A nanobody against the helical face of CutA

An arginine, with a long hydrocarbon stem and a positively charged tip, stands out from a helical surface rich in alanine and leucine. It belongs to the target, the bacterial divalent-cation tolerance protein CutA. The binder is a nanobody of 121 residues. Every structure here is a model, and each gain or loss of binding is computed rather than measured.

The target sequence: MAQPLTLCLTTEASEAQAEALAQALVERGLAACVALTPMRSLYRWRGTLERSQEVQLLIKTSPSRLAELEAAVRQLHSYDTPEWIHWPAEASAAYGAWVAEGCS

The starting nanobody: QVQLVESGGGLVQAGGSLRLSCAASGFISKKSITYWYRQAPGKEREWVAAITYDGGFTRYADSVKGRFTISRDNAKNTVYLQMNSLKPEDTAVYYCNVLIFEDWPNIEDYWGQGTQVTVSA

This is the structural model for those sequences.
């Protein structure tokens, strides 16, 4: 019924950088799918409220590829200290199988 | 073109140690990640360890954590895998892999020929 997968979030500075990173991850089989979403970010940086336009990457991968994926993202990301948030999730059997196959 | 050559494999008794080397010829961009993989007979290739270009970030498969250490010497263009407390289950051909992201959409994926590690009981 339910099948486990791992979801990961990171954010790139531009559409081009987000697409390049997503393509690298999918082509290597480190992710089955990466959803790209334009976003506006507000955050405090060195005491100042900053605003930026970025692209969020929602990465759908298998639990067994997570450590390998993290190393790739850390090295290939445009930021020196990229956002990296991940959590386990349950998927429908069909979707989870598709993700597992894409990451095999 | 990048060529990768693994060395340091061999036969060792359980509990022993080996140090594998992956020497690269050619230029390796800072936008690259180096992996070690292994493949035992009749099994799928499995990931073992990863190291970033500057060596500051490493990750390991659960099966080798605490026993294996990945490191690099950029002056020699070489990545190492120190394998301690070896078990018969570590018997495999070990492969070095470098993934280089230089220009969108170009992803370069280089593999060495592999080096055999055999751990006797």

Residues are numbered sequentially along each chain, not by an antibody scheme. The arginine is the target's Arg28, and at the outset the binder meets it with Tyr35, Tyr37, Asn97, Leu99 and Asp109. The binder's CDR1 and CDR2 loops lie along a second helix, which includes the target's Gln75 and Leu76. Each mutant is compared with the working design, the best so far, beginning with this starting sequence.

Once glutamate is adopted in place of Arg59 in CDR2, the binder is predicted to hold the target more loosely. The arginine forms a salt bridge with the target's Glu70, whereas the mutant has no reliable pose. Facing one acid with another probably turns attraction into repulsion. Arg59 stays.

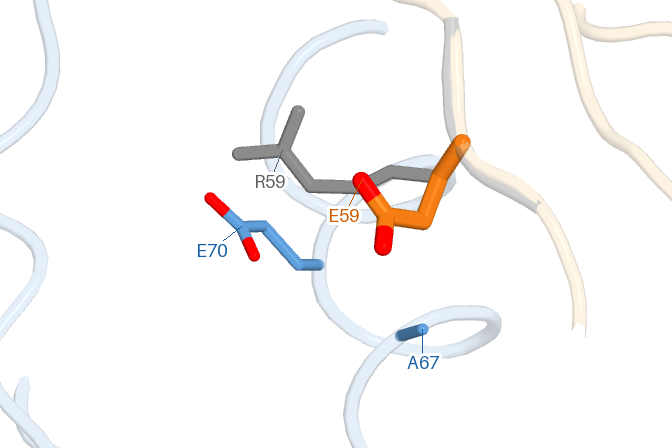
Glutamate in place of Arg59, laid onto the earlier pose near the target's Ala67 and Glu70, with the old side chain gray, the new one orange and target residues blue. The close-ups each come from a single predicted structure, whose polar contacts are dashed; the description keeps to bonds found in a majority of the models.

With isoleucine in place of Phe101 and glycine in place of Pro105, both in CDR3, the predicted affinity rises sharply. Phenylalanine rests on the target's Ala20 and Leu76; isoleucine keeps these and also reaches Leu21 and Ala24. Position 105 only grazes the target before and after. Elsewhere in the binder, Ile33 gains the target's Ala72 and Leu76, while Trp104 gives up packing on Ala20 and a hydrogen bond to Gln23. A branched side chain may fit between the helices better than a flat ring, and glycine may let the loop relax, but the two effects cannot be separated. This mutant becomes the working design.

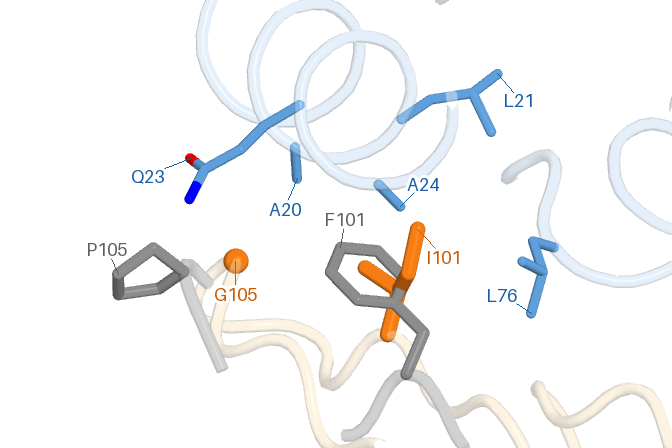
Isoleucine in place of Phe101 and glycine in place of Pro105, with the target's Ala20, Leu21, Gln23, Ala24 and Leu76.

When it comes to serine in place of Leu99 in CDR3, modelled binding gets much worse. Leucine lies against the target's Arg28 and Leu76, and with serine no dependable pose emerges. An arginine's stem offers a nonpolar surface, which a small polar side chain is probably unable to cover. Leu99 is kept.

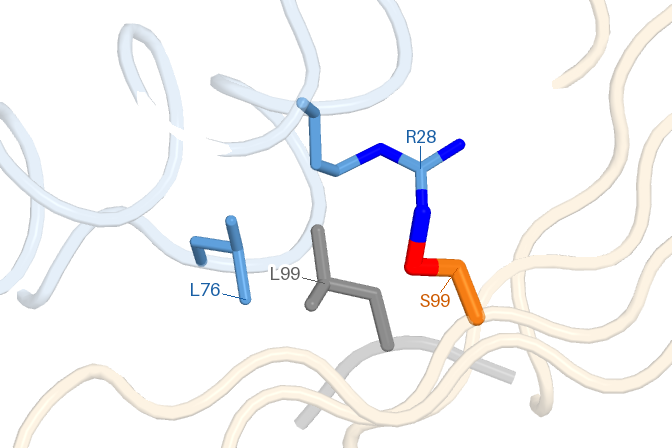
Serine in place of Leu99, laid onto the earlier pose beside the target's Arg28 and Leu76.

Once it carries tryptophan in place of Tyr35 in CDR1 and glycine in place of Ile101, the binder is expected to bind far more loosely. Tyrosine packs on the target's Arg28 and Glu68 and hydrogen bonds to the Glu68 backbone; tryptophan sits on Ala71 and Ala72 instead. Glycine keeps no lasting hold on the patch that isoleucine fills. The whole pose shifts: the binder's Ile33 leaves the target's Ala72 and Leu76 for Arg74, and backbone hydrogen bonds to Gln75 are rearranged. The larger ring, the emptied patch or both could be responsible, and neither swap is retained.

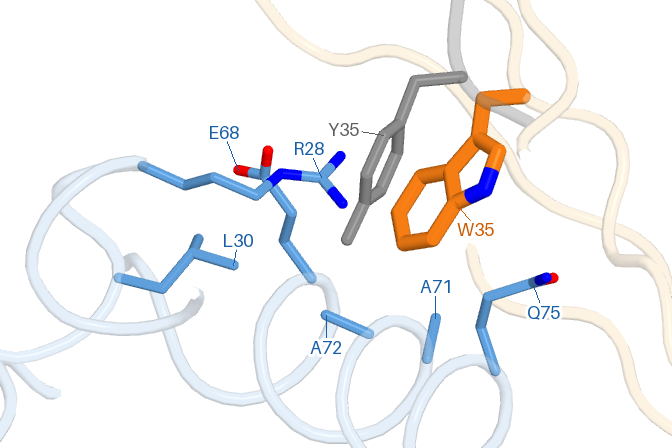
Tryptophan in place of Tyr35, with the target's Arg28, Leu30, Glu68, Ala71, Ala72 and Gln75.

With phenylalanine back in place of Ile101 and serine in place of Asp109 in CDR3, the computed affinity falls steeply. In the working design, isoleucine fills the nonpolar patch and aspartate forms a salt bridge with the target's Arg28. The mutant cannot be placed with confidence. The starting design does adopt a pose with Phe101, which casts suspicion on the lost charge, but the swaps come together and both are dropped.

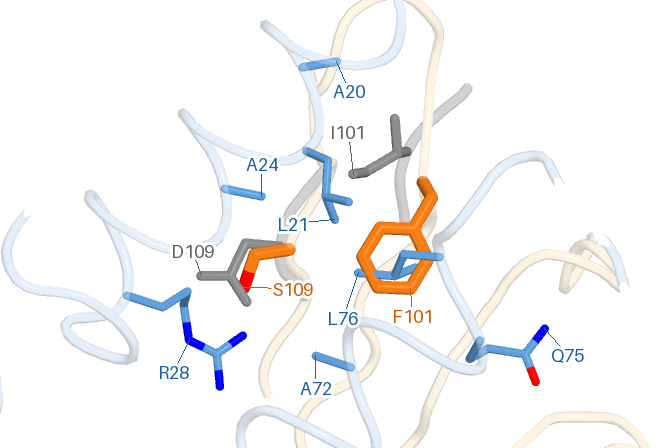
Phenylalanine in place of Ile101 and serine in place of Asp109, laid onto the earlier pose near the target's Ala20, Leu21, Ala24, Arg28 and Leu76.

As for lysine in place of Leu99 together with tyrosine in place of Gly105, predicted binding gets much worse. Leucine's packing on the target's Arg28 and Leu76 and glycine's light touch on Ala20 give way to an uncertain pose. Lysine would bring a positive charge beside Arg28, and tyrosine might crowd or stiffen the loop; either could matter. The working design stands.

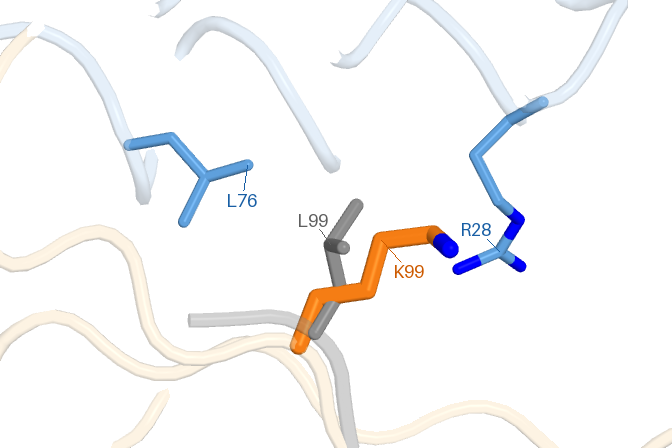
Lysine in place of Leu99, laid onto the earlier pose beside the target's Arg28 and Leu76.

Once glutamate is put in place of Asp109, the binder is predicted to grip the target much more weakly. Aspartate pairs with the target's Arg28, yet glutamate, with the same charge and one more methylene group, yields no trustworthy pose. The salt bridge seems to depend on reach and geometry as well as charge. Asp109 remains.

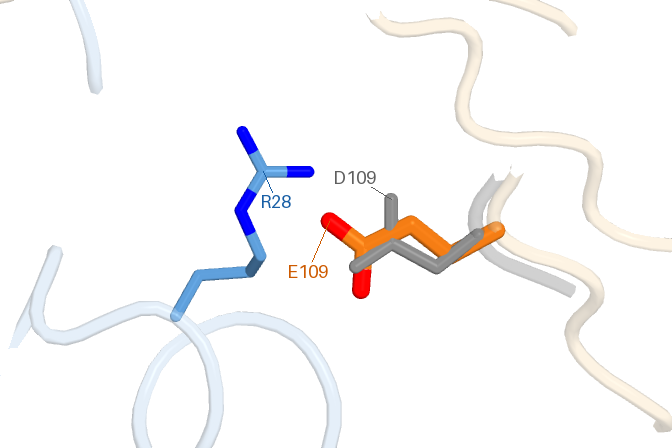
Glutamate in place of Asp109, laid onto the earlier pose beside the target's Arg28.

With leucine in place of Ile33 in CDR1 and arginine in place of Tyr53 in CDR2, the expected affinity falls. Isoleucine covers the target's Ala71, Ala72, Gln75 and Leu76, while leucine keeps all but Leu76. Position 53 retains its backbone hydrogen bond to the target's Gln75, and the binder's Ser32 adds another. Leucine's different branching may cost useful packing, although the loss of the tyrosine ring cannot be ruled out as the cause. Both swaps are set aside.

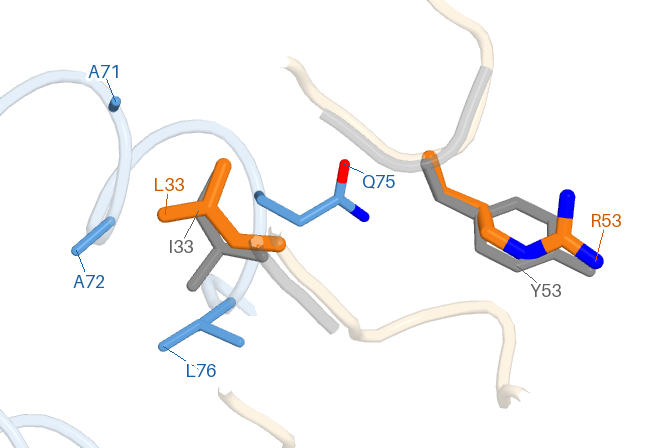
Leucine in place of Ile33 and arginine in place of Tyr53, with the target's Ala71, Ala72, Gln75 and Leu76.

In the case of aspartate in place of Ile33, computed binding gets far worse. Isoleucine sits on a largely nonpolar stretch of the target, from Ala71 to Leu76, and the aspartate mutant finds no convincing pose. A carboxylate buried there would probably shed its water without gaining a countercharge. Ile33 stays.

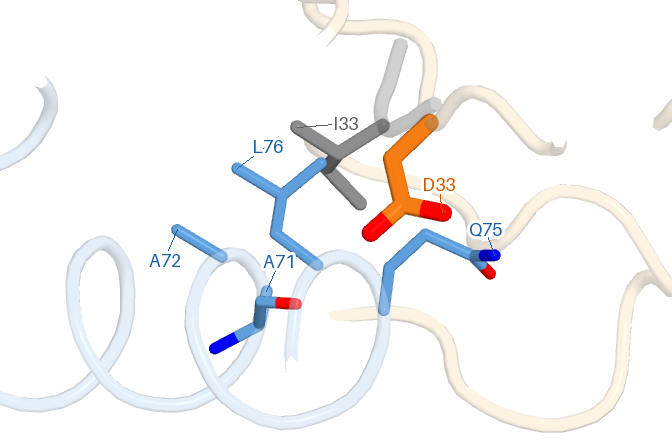
Aspartate in place of Ile33, laid onto the earlier pose near the target's Ala71, Ala72, Gln75 and Leu76.

Once aspartate stands in place of Leu99, the modelled binder holds the target far more loosely. An acid might seem a natural partner for the target's Arg28, but no reliable pose replaces the one in which leucine packs on Arg28 and Leu76. As with serine, the likely reason is that this position needs nonpolar bulk, the arginine's charge being met already by the binder's Asp109. Leucine is retained.

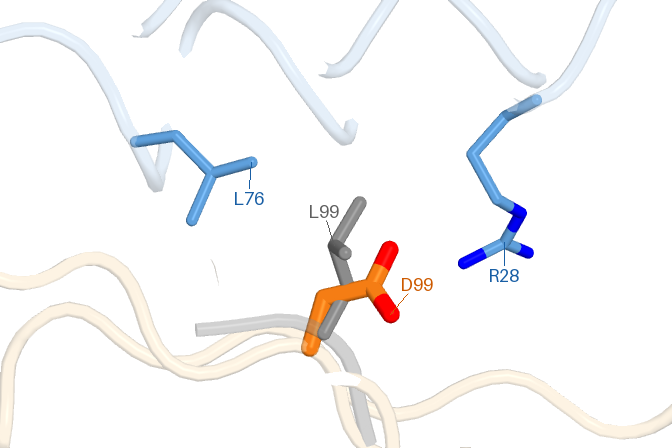
Aspartate in place of Leu99, laid onto the earlier pose beside the target's Arg28 and Leu76.

With arginine in place of Lys31 in CDR1, the predicted affinity rises. Lysine makes a hydrogen bond to the backbone of the target's His77. Arginine keeps it, adds hydrogen bonds to Gln17 and the Leu76 backbone, and packs on Leu76 and Ser78. Its broad, flat guanidinium group can donate hydrogen bonds in several directions, which apparently suits this spot where a helix ends in a loop. The mutant is the new working design.

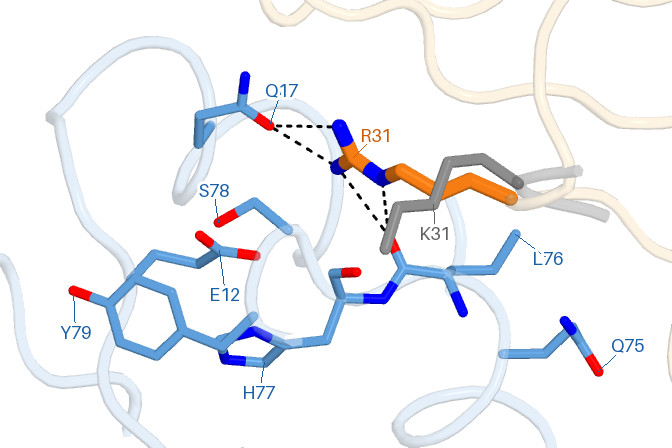
Arginine in place of Lys31, with the target's Glu12, Gln17, Leu76, His77 and Ser78.

When it comes to lysine back in place of Arg31, along with tyrosine in place of Leu99, expected binding gets much worse. Lysine holds on to the target's His77 but loses Gln17, Leu76 and Ser78. Tyrosine packs on the target's Arg28, as leucine does, and also on Ala24, while the binder's Tyr37 gains a hydrogen bond to Arg28. These additions evidently do not compensate, but since the lysine undoes an earlier gain, tyrosine's own effect is unclear. Neither swap is carried forward.

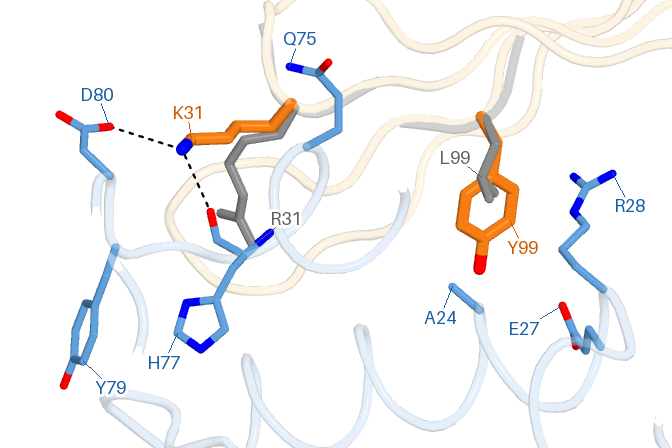
Lysine in place of Arg31 and tyrosine in place of Leu99, with the target's Ala24, Arg28, His77 and Asp80.

Once phenylalanine is adopted in place of Arg31 and proline in place of Ile107 in CDR3, the binder is computed to bind far more weakly. The working design has arginine's hydrogen bonds and isoleucine's packing on the target's Ala20 and Gln23, whereas the mutant settles into no credible pose. A phenyl ring cannot donate those bonds, and proline may distort the loop, so the cause could lie with either. Both are discarded.

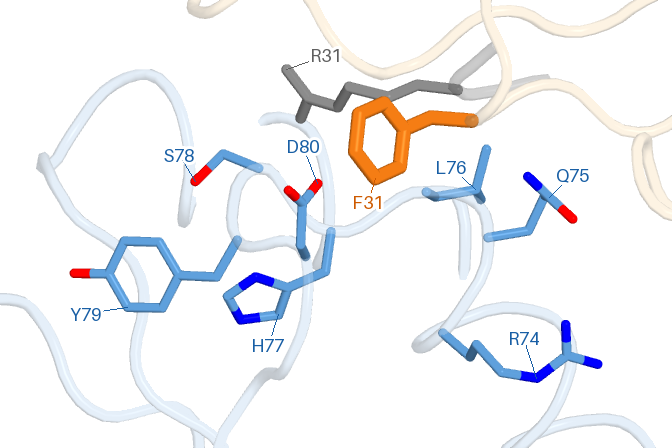
Phenylalanine in place of Arg31, laid onto the earlier pose along the target's stretch from Arg74 to Asp80.

With tyrosine in place of Arg59 and glycine in place of Leu99, the modelled affinity drops steeply. By now Arg59 forms its salt bridge with the target's Glu68 and packs on Glu68 and Arg65, despite the latter's like charge; Leu99 rests on the target's Arg28. The mutant's pose is unresolved. Removing a salt bridge and a packing side chain together leaves their shares of the loss unknown. The working design is unchanged.

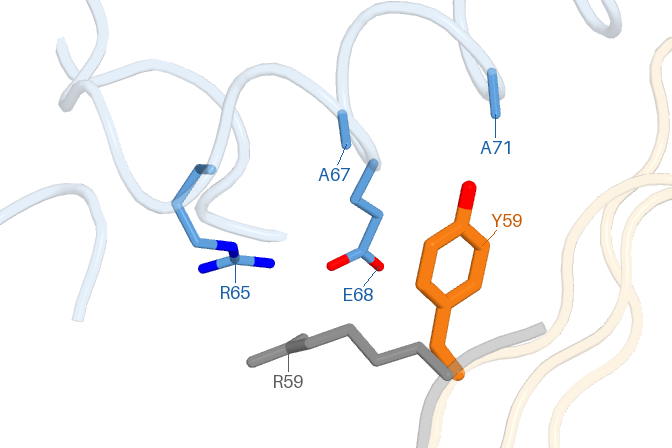
Tyrosine in place of Arg59, laid onto the earlier pose near the target's Arg65, Ala67, Glu68 and Ala71.

As for aspartate in place of Trp104 and valine in place of Ile107, both in CDR3, predicted binding gets better. Aspartate only brushes the target's Ala16 and Gln17, just as tryptophan does, and valine keeps isoleucine's packing on Ala20 and Gln23. The contacts therefore do not explain the gain. Exchanging a large, little-used ring for a water-friendly group might help, but neither swap is tested alone. Both enter the working design.

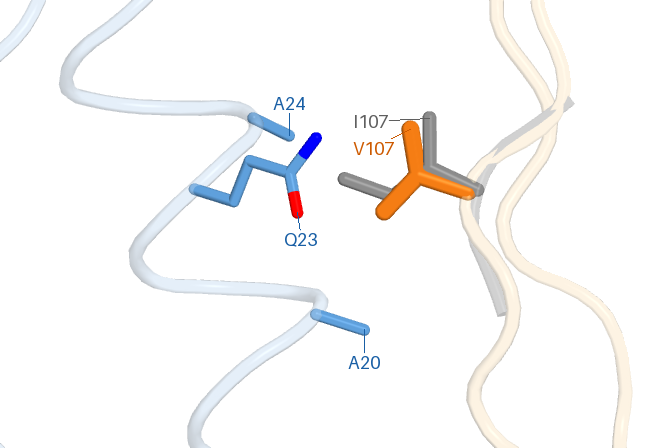
Valine in place of Ile107, with the target's Ala20, Gln23 and Ala24.

Once leucine is put in place of Tyr35, the binder is expected to bind more loosely. Tyrosine packs on the target's Arg28, while leucine merely skims Glu68. The binder's Tyr37 gains hydrogen bonds to both of these residues, and its Ile33 picks up the target's Ala71. However, the binder's Lys30 loses a salt bridge with the target's Asp80, and Arg31 loses its hydrogen bonds to Gln17 and the His77 backbone. The tyrosine ring seems to help seat the rest of CDR1, and it stays.

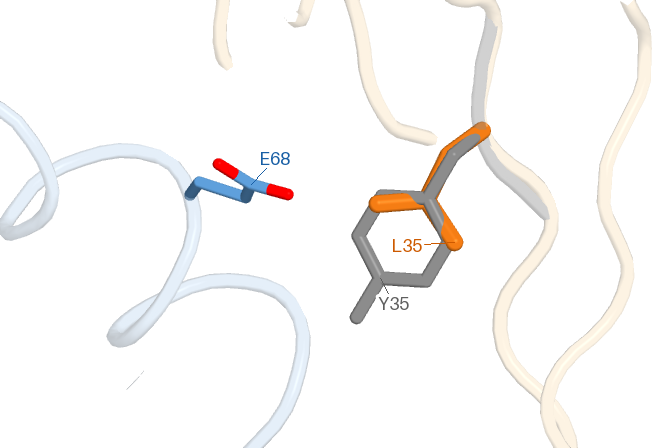
Leucine in place of Tyr35 near the target's Glu68, with the earlier binder laid onto the new pose.

With lysine in place of Arg31 as the only swap, the predicted affinity falls sharply. Lysine keeps the packing and backbone hydrogen bond with the target's His77 and even forms a salt bridge with Asp80. It gives up Gln17, Leu76 and Ser78, however, and the binder's Val107 slips off the target's Gln23. Positive charge alone appears a poor substitute for arginine's shape and spread of hydrogen bonds. Arg31 is kept.

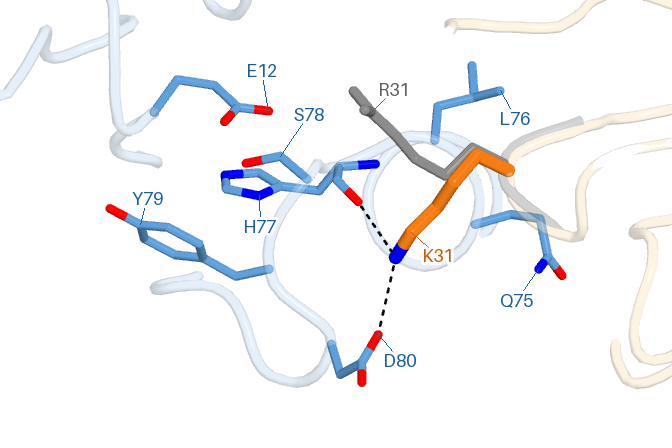
Lysine in place of Arg31, with the target's Leu76, His77, Ser78 and Asp80.

The best design overall thus differs from the start by Arg31, Ile101, Asp104, Gly105 and Val107. It is predicted to bind far better than the starting nanobody, and its interface is modelled with confidence.

Its sequence: QVQLVESGGGLVQAGGSLRLSCAASGFISKRSITYWYRQAPGKEREWVAAITYDGGFTRYADSVKGRFTISRDNAKNTVYLQMNSLKPEDTAVYYCNVLIIEDDGNVEDYWGQGTQVTVSA

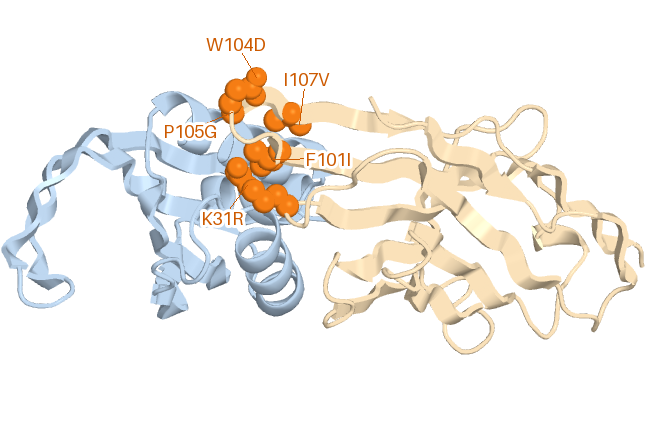
The whole final complex, with the target pale blue, the binder pale orange and the side chains that differ from the start as orange spheres.

Against this target, the predictions favor a binder that meets both the stem and the tip of Arg28: leucine at position 99 and tyrosine at 35 for packing, asparagine at 97 for a hydrogen bond, and aspartate at 109 for a salt bridge. They favor branched nonpolar side chains on the helices, with isoleucine at 101 on the target's Ala20, Leu21 and Leu76, and isoleucine at 33 on Ala72 and Leu76. At the edges they favor arginine at 31, spanning the target's Gln17 and the backbone of Leu76 and His77, and arginine at 59 facing the target's Glu68 or Glu70. The best design also keeps backbone hydrogen bonds from CDR1 and CDR2 to the target's Gln75, while its positions 104 and 105 make little direct contact.

The predictions weigh against acids at the binder's positions 33, 59 and 99, against a small polar side chain at 99, and against trading the ring at 35 for leucine. Even swaps that preserve charge, glutamate at 109 and lysine at 31, are predicted to be costly, which suggests that this surface asks for a particular length and shape as well.